The target is a DUF4388 domain-containing protein from Dyella, possibly just one domain of it.

Target sequence: MANELRPLIEILRDLRALSQQKASGFFFVVTEDNHSCTIRLHGGQVEDVVFSRHRGDEAVQLLARVPGGRARFQADPGRSGPVSVTLGAASQSWLAGGFEQEAPAPPLAPEPAAETGTSAHAGVECLTGRQRGIIERIALDHFGPIADLLCEEALGRPGSIDRALVELASNLPARDQEDSFLAEARRALGLYR

Starting binder sequence: DAERQFRLLKKFERFFRRFSRKLRKAMRENEDYSEDIMWYFDVIFYLEVQIEELEERLRKARQ

Structure prediction before any mutation:
Amino acid sequence: MANELRPLIEILRDLRALSQQKASGFFFVVTEDNHSCTIRLHGGQVEDVVFSRHRGDEAVQLLARVPGGRARFQADPGRSGPVSVTLGAASQSWLAGGFEQEAPAPPLAPEPAAETGTSAHAGVECLTGRQRGIIERIALDHFGPIADLLCEEALGRPGSIDRALVELASNLPARDQEDSFLAEARRALGLYR
Amino acid sequence: DAERQFRLLKKFERFFRRFSRKLRKAMRENEDYSEDIMWYFDVIFYLEVQIEELEERLRKARQ
Repeated sequence: MANELRPLIEILRDLRALSQQKASGFFFVVTEDNHSCTIRLHGGQVEDVVFSRHRGDEAVQLLARVPGGRARFQADPGRSGPVSVTLGAASQSWLAGGFEQEAPAPPLAPEPAAETGTSAHAGVECLTGRQRGIIERIALDHFGPIADLLCEEALGRPGSIDRALVELASNLPARDQEDSFLAEARRALGLYR
Repeated sequence: DAERQFRLLKKFERFFRRFSRKLRKAMRENEDYSEDIMWYFDVIFYLEVQIEELEERLRKARQ
């Protein structure tokens, strides 16, 4: 097990080896640019891929564009029930070995988007459920799986929506990342400066 | 900007400890890994990566 930065092809070879061993569990990737990707294995079958807010074949396409990252496998040998594969044949073939020679073929049909449920307002003035959803989606792209924690912290305090965005951005390690987050979030919310 | 990076390092270390406890408790209570347990592993691994990156940034700033 290593947390070192590795090229994508090496990471995919590790995943294939786990699949060949009929492993069950979760294969986690943190990409070089800090996106989170989770791959579920059940009896050696890849059931699903989640890349940030994307799932399935779209997530495989996004993963394929990554130059490298860090990976970890967490075994779940007690997993029961039938295998439930959500990936199209092209994605499955690519993950099984096609990655050595080519990019994955585009998915045959796009997955329908699911809308999130209602958000209760607490803290930030005049924050709509739609605005909260936008912030949470952008945060997921910048903070991976801790996005919900940081959003709960920032959006749970009183103040303007811009104050909440600045607070979220302060969780990025560098000024350029902070500025990029703020620009993206302000644009998406129509808060031009 | 060593001060911001140190603050973030300490914050992420607190999250890491919190989620490590949550994971341990959840694993004792479940036969299978639930979606919550998967999320705890995901958070913990992500935080390990961020902590290592912040430690490296702080190490370089000292030079």

The structures and binding effects described here, however plausible, are computed predictions and not measurements.

Step 1 tries Y33I+M38W+D42Y on the starting design. Binder loop residue Tyr33 touches target Asp76. On the binder's second helix, Met38 lies against target Phe26 and Phe28, while Asp42 meets target Phe28 and Pro145 and hydrogen-bonds to Ser36. The variant is predicted to behave as a compromised binder and is dropped. Both new aromatic rings reach more of the target, but binder Tyr46 loses its hydrogen bond to the backbone of target Asn34. The extra bulk may disturb the helix's fit, though no one edit can be blamed.

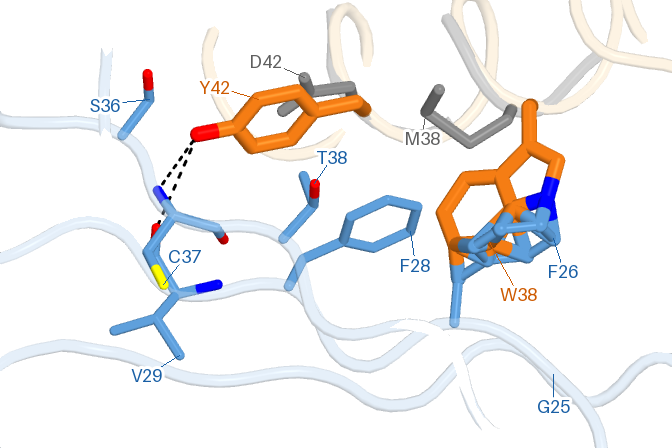
D42Y and M38W near target Phe26, Phe28, Ser36 and Thr38, with old side chains gray, new ones orange and target residues blue. Only one of the repeated predictions is pictured each time, with dashes for its possible hydrogen bonds; the text goes by what most predictions agree on, which may be fewer bonds.

Step 2 is F45V+L47K+E52K, all on the second helix. Binder Phe45 spreads across target Phe28, Val29, Val30, Arg70, Ala71 and Arg72; Leu47 touches target Ile146, and Glu52 target Asn3. The prediction marks this as a far worse binder, with no reliable placement on the target. Shrinking a broadly contacting ring and putting a charge beside a hydrophobic residue are both plausible causes.

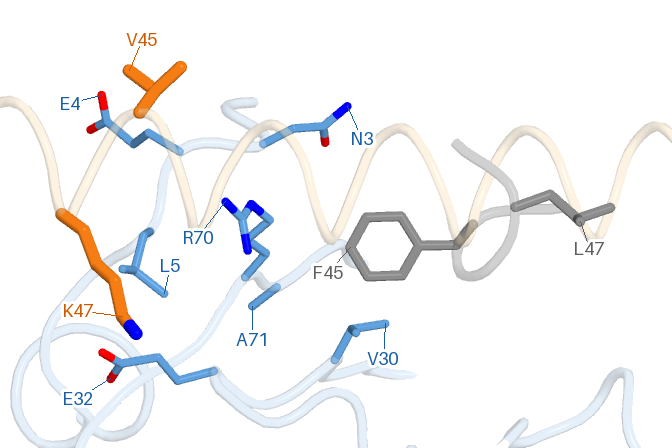
F45V and L47K laid onto the earlier pose, with target Leu5, Val30, Arg70 and Ala71.

Step 3 is R4K+Q5Y+V43A. On the binder's first helix, Arg4 forms a salt bridge with target Glu178 but sits near the like-charged Arg175, and Gln5 hydrogen-bonds to the backbone of target Pro173. Binder Val43 touches target Pro145. Predicted affinity is higher than the starting design's, so this becomes the best design so far. Lys4 keeps the salt bridge, avoids target Arg175, bonds to the backbone of target Leu172 and joins Tyr5 against target Pro173. Ala43 still meets target Pro145. Less repulsion and a ring against proline could both help.

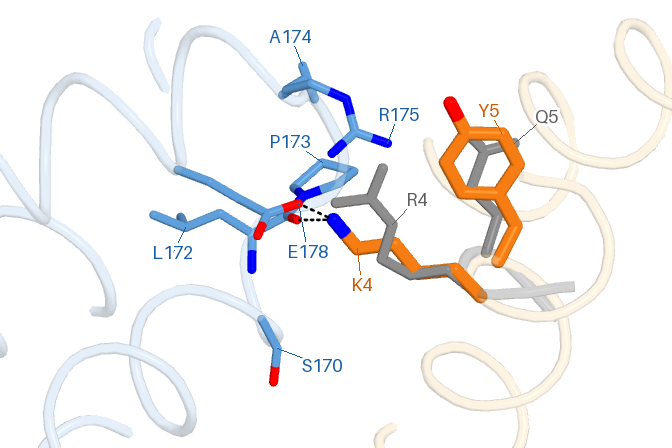
R4K and Q5Y beside target Leu172, Pro173, Arg175 and Glu178.

Step 4 makes the single edit L8I, where the first helix rests against target Asn171. When it enters the best design so far, predicted binding improves, and the edit is kept. Ile8 touches the same residue, but elsewhere binder Arg7 gains a hydrogen bond to the backbone of target Ser170, Phe15 reaches target Glu153, and Trp39 reaches target Pro145. Isoleucine's different branching may seat the helices better.

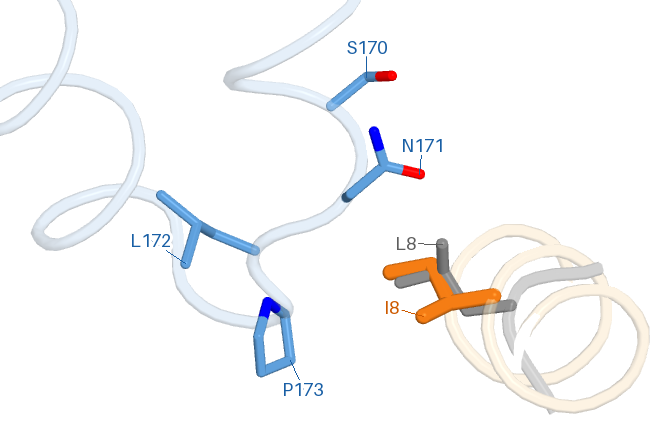
L8I beside target Ser170, Asn171, Leu172 and Pro173.

Step 5 is R24K, at a first-helix position with no lasting target contact. The edit leaves predicted affinity about the same and is not kept. Lys24 also stays clear of the target and preserves the charge, which probably explains the indifference, although binder Tyr46 loses a hydrogen bond to the backbone of target Phe143.

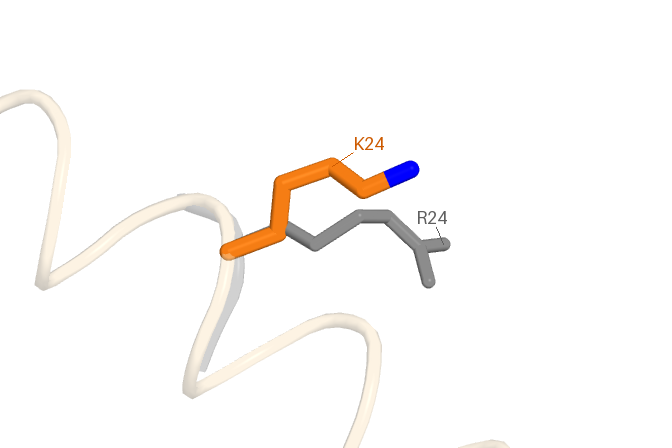
R24K, with no target residue close enough to draw.

Step 6 is K10R+Y33M+E53N. Binder Lys10 makes no regular contact, Tyr33 now touches target Phe26 and Asp76, and Glu53 forms a salt bridge with target Arg70. The variant is modelled as roughly equivalent to the best design so far, which stays in place. Arg10 remains off the interface, Met33 touches only target Asp76, and Asn53 hydrogen-bonds to target Arg70. That salt bridge seems replaceable, unless the edits offset one another.

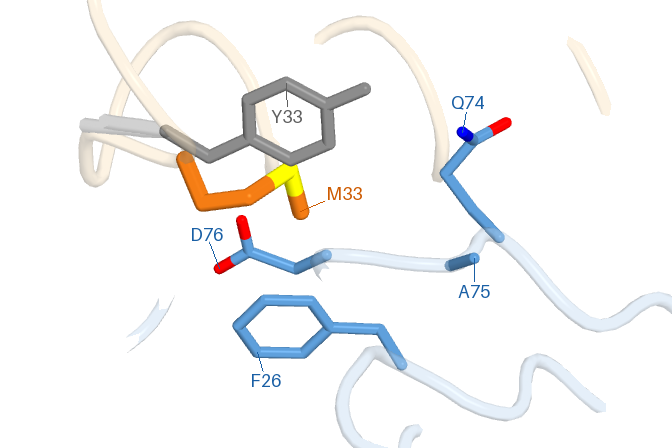
Y33M near target Phe26, Gln74 and Asp76.

Step 7 is F19M+Y33M+M38V. Binder Phe19, on the first helix, lies against target Leu149; Tyr33 touches target Phe26 and Asp76, and Met38 target Phe26. The result is computed to be a better binder, and all three edits are carried forward. Met19 keeps its partner, Met33 adds target Gln74, and Val38 meets both target Phe26 and Phe28. Binder Trp39 gains target Leu149, while Ala43 leaves target Pro145. Smaller or more flexible hydrophobic side chains may fit better together here, but the credit cannot be divided.

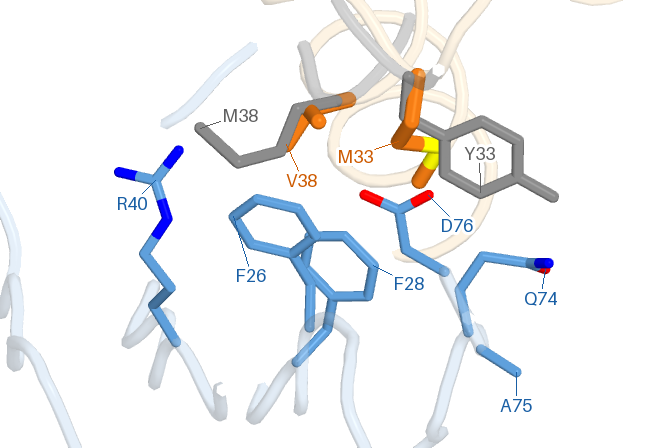
Y33M and M38V near target Phe26, Phe28, Gln74 and Asp76.

Step 8 is D32R+D42A+E55R. Binder Asp32 and Glu55 have no stable target partner, while Asp42 sits against target Phe28 and Pro145 and now hydrogen-bonds to Thr38. Predicted affinity is far lower than that of the best design so far. Ala42 keeps both nonpolar contacts but cannot make the hydrogen bond. Binder Trp39 also loses target Leu149, and Tyr46 its backbone bond to target Asn34. Neither arginine engages the target, though the large shift toward positive charge may add to the loss.

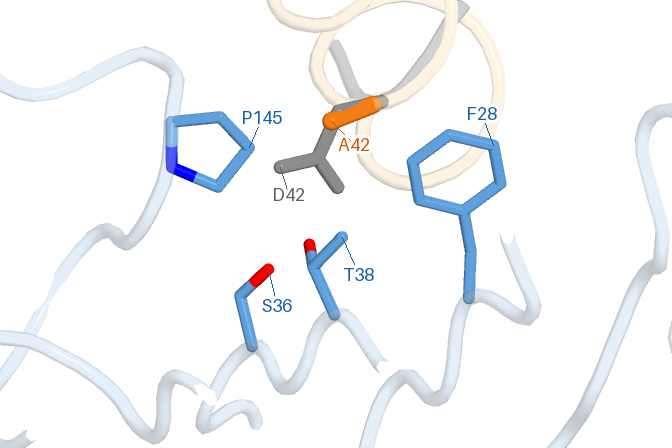
D42A among target Phe28, Ser36, Thr38 and Pro145.

Step 9 is F41H+D42A+Q50N, all on the second helix. Binder Phe41 touches target Phe28 and Gln74, Asp42 bonds to target Thr38, and Gln50 to target Asn34. With these edits, predicted binding weakens. His41 and Asn50 keep their partners, but the bond to target Thr38 disappears and several other contacts come and go. Its loss may contribute, although the milder drop suggests that D42A alone does not explain step 8.

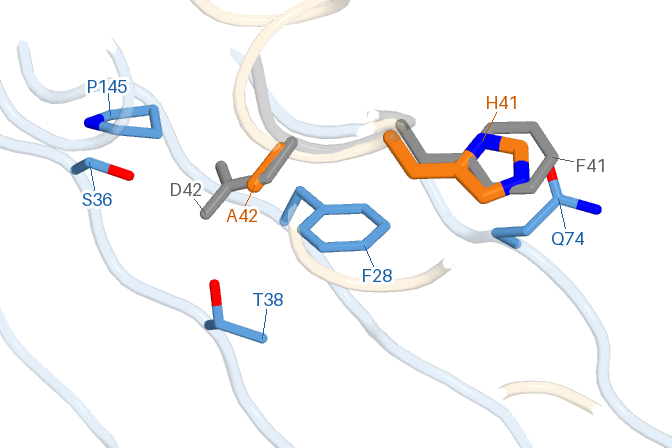
D42A and F41H near target Phe28, Thr38, Gln74 and Pro145.

Step 10 tests F41H alone, replacing the ring that lies against target Phe28 and Gln74. The edit compromises predicted affinity. His41 touches the same two residues, so the likely cause is chemical: a smaller, more polar ring is a poorer partner for the target's phenylalanine.

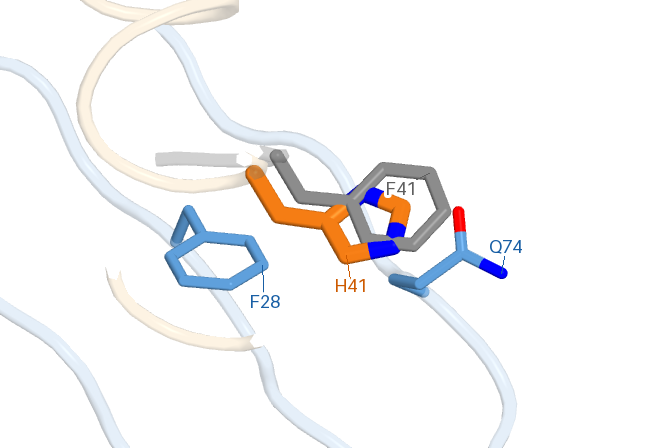
F41H beside target Phe28 and Gln74.

Step 11 is F6Q+R24K+F41H. Of these binder residues, only Phe41 steadily touches the target, at Phe28 and Gln74. The variant is predicted to be a severely compromised binder. His41 retains its partners, and Gln6 and Lys24 have none. The contacts do not explain why the drop exceeds that of F41H alone.

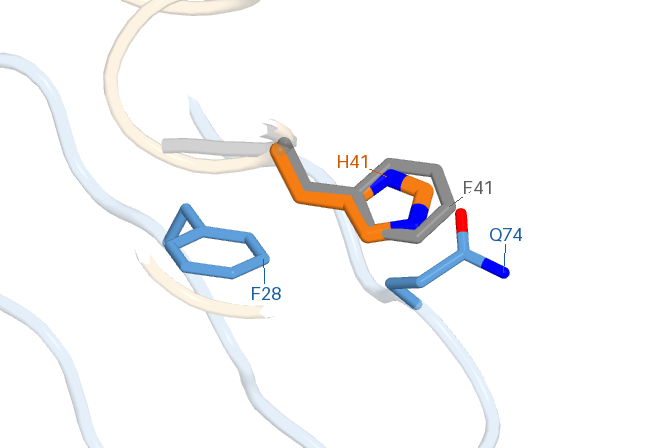
F41H with target Phe28 and Gln74.

Step 12 is K10R+M27Q+F41H. Binder Lys10 and Met27 sit on the first helix without regular target contact, and Phe41 meets target Phe28 and Gln74. This is predicted to be a far worse binder. The contacts at all three positions are unchanged and leave the size of the loss unexplained. Replacing hydrophobic Met27 might unsettle the binder's own fold, compounding the cost of histidine.

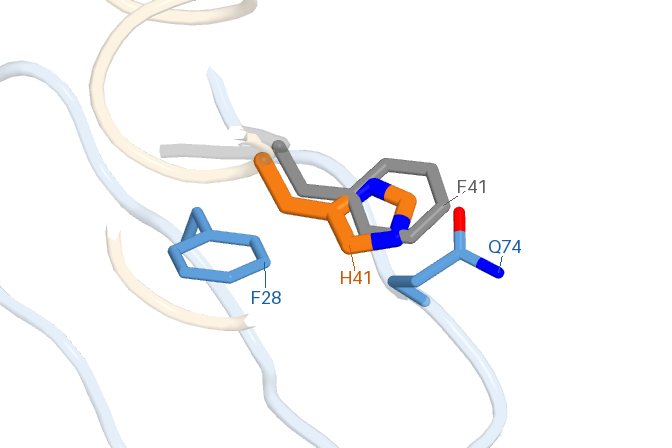
F41H next to target Phe28 and Gln74.

Step 13 is Y5M+L47R+V49K. Binder Tyr5 rests on target Pro173, Leu47 on target Ile146, and Val49 on target Val30 and Arg70. Computed affinity is far below that of the best design so far, and no dependable bound arrangement emerges. Two hydrophobic contact residues become positive, one beside a target arginine, so buried charge and repulsion are likely causes. Step 2 also charged position 47, but neither step isolates that edit.

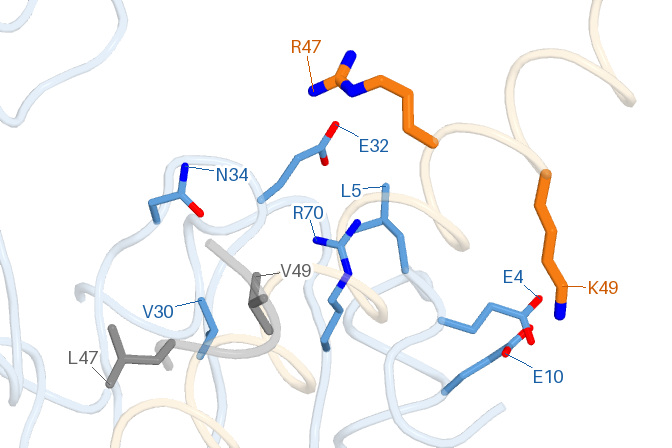
V49K and L47R laid onto the earlier pose, with target Val30, Glu32, Asn34 and Arg70.

Step 14 is V49G+Q50L+E52L. Binder Val49 touches target Val30 and Arg70, Gln50 hydrogen-bonds to target Asn34, and Glu52 grazes target Asn3. When these edits are introduced, predicted binding weakens sharply. The binder shifts, Gly49 and Leu52 hold no contact, and Leu50 only brushes target Ile146. Losing both a nonpolar contact and a hydrogen bond probably loosens this end of the helix, which glycine may also destabilize.

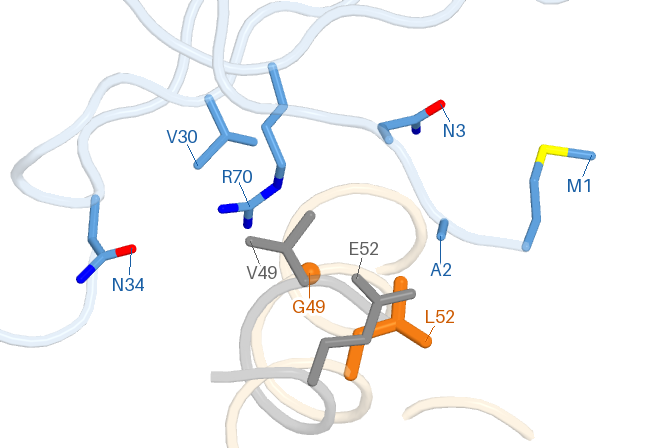
V49G and E52L near target Asn3, Val30, Asn34 and Arg70.

Step 15 is D42Y+L47F+E48D. Binder Asp42 bonds to target Thr38, Leu47 touches target Ile146, and Glu48 forms a salt bridge with target Arg72. The edits greatly reduce predicted affinity. Asp48 keeps the bridge and both rings reach additional residues, but the bond to target Thr38 is gone. Binder Phe12 also loses target Ile146, Phe15 loses target Glu153, and Tyr46 loses its backbone bond to target Asn34, as in step 1. The larger side chains seem to crowd out existing contacts.

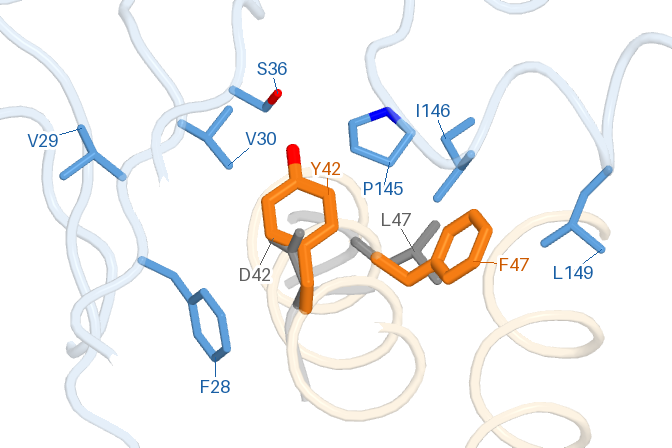
D42Y and L47F near target Phe28, Ser36, Pro145, Ile146 and Leu149.

Step 16 is K11R+R18M+F45S. Binder Lys11 pairs with target Glu153 and hydrogen-bonds to Asn171, Arg18 skims target Leu149 and Glu152, and Phe45 covers the target patch from Phe28 to Arg72. The variant is modelled as a much poorer binder. Arg11 keeps both interactions but nears the like-charged target Arg157, and Met18 settles against target Leu149. Ser45 touches only target Val30, and the binder moves. The missing ring is the likeliest cause, consistent with step 2, though not tested alone.

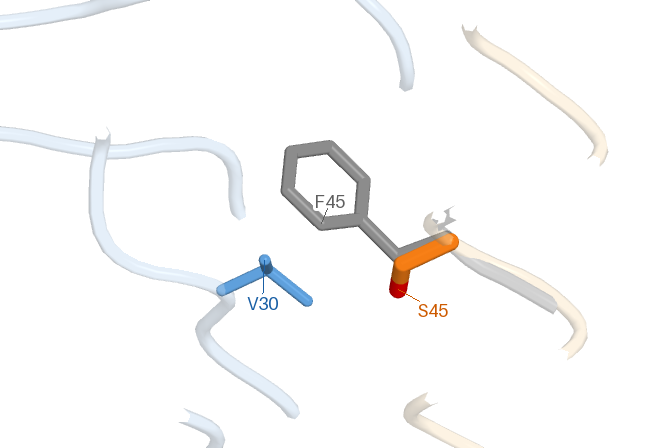
F45S beside target Val30, with the old binder laid onto the new pose.

Step 17 is D42P alone, at the residue that meets target Phe28 and Pro145 and bonds to Thr38. The prediction is a far worse binder. Pro42 retains only target Phe28. Binder Val38 loses target Phe28, Met33 loses target Gln74, and Trp39 loses a hydrogen bond to the backbone of target Pro145. Proline cannot replace aspartate's hydrogen bond and probably distorts the helix too.

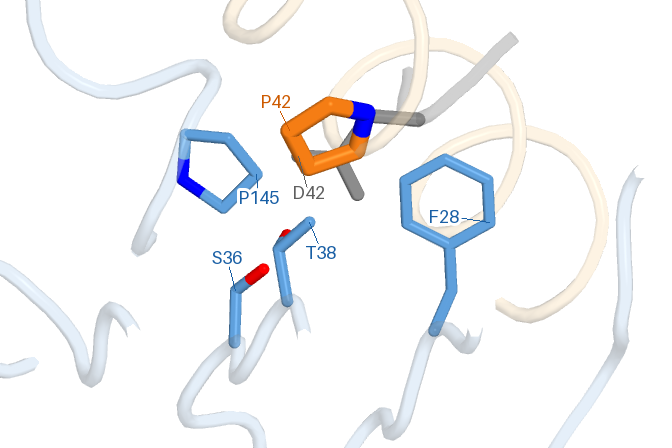
D42P among target Phe28, Ser36, Thr38 and Pro145.

Step 18 is V38N+E48R+R57E. Binder Val38 lies against target Phe26 and Phe28, Glu48 pairs with target Arg72, and Arg57 touches target Pro173. Predicted affinity is far lower than that of the best design so far, and the variant cannot be placed with confidence. A polar group against two aromatic rings and an arginine facing another arginine could each be responsible.

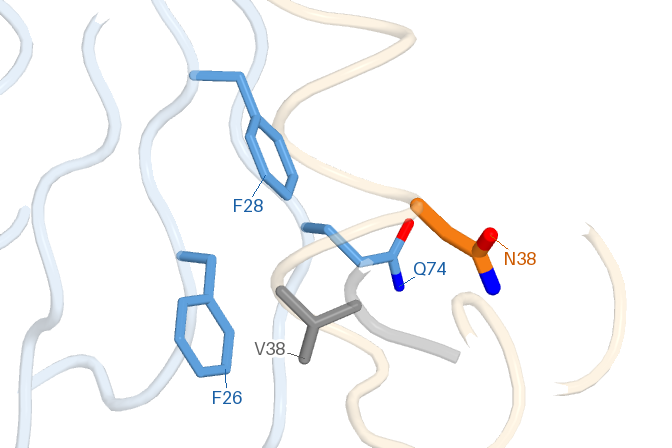
V38N laid onto the earlier pose, with target Phe26, Phe28 and Gln74.

The overall best is the design from step 7, carrying R4K+Q5Y+L8I+F19M+Y33M+M38V+V43A. It is predicted to bind far better than the starting design, with a confidently modelled interface.

Final binder sequence: DAEKYFRILKKFERFFRRMSRKLRKAMRENEDMSEDIVWYFDAIFYLEVQIEELEERLRKARQ

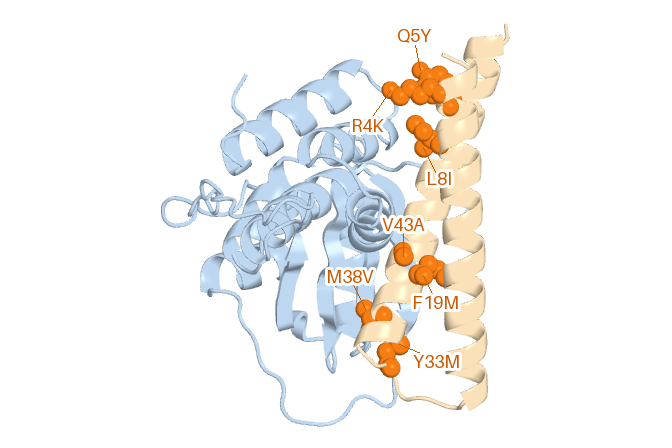
The final complex, with the target pale blue, the binder pale orange and side chains that differ from the start as orange spheres.

The predictions favor a binder whose second helix covers the target's strands with hydrophobic side chains: Val38 against target Phe26 and Phe28, Phe41 against target Phe28, Phe45 across the patch around target Val30, and Val49 beside target Arg70. Binder Tyr46 spans target Val30, Phe143, Pro145 and Ile146, while Phe12, Phe15, Met19, Trp39 and Leu47 cover the target stretch from Pro145 to Leu150. Among polar contacts, every variant replacing binder Asp42 is predicted to bind worse. The best design also pairs binder Glu48 with target Arg72, Gln50 with target Asn34, and Lys11 with target Glu153, whereas Glu53 appears less critical.

Near target Asn171 and Pro173, the predictions favor isoleucine at binder position 8 and, as part of a combined edit, Lys4 and Tyr5. They disfavor histidine at binder position 41 and proline at 42. On the less direct evidence of combined edits, they also disfavor shrinking binder Phe45 or Val49, making positions 38, 47 or 49 polar or charged, placing positive charge opposite the target's arginines, and adding bulk at 42, even when it reaches more of the target.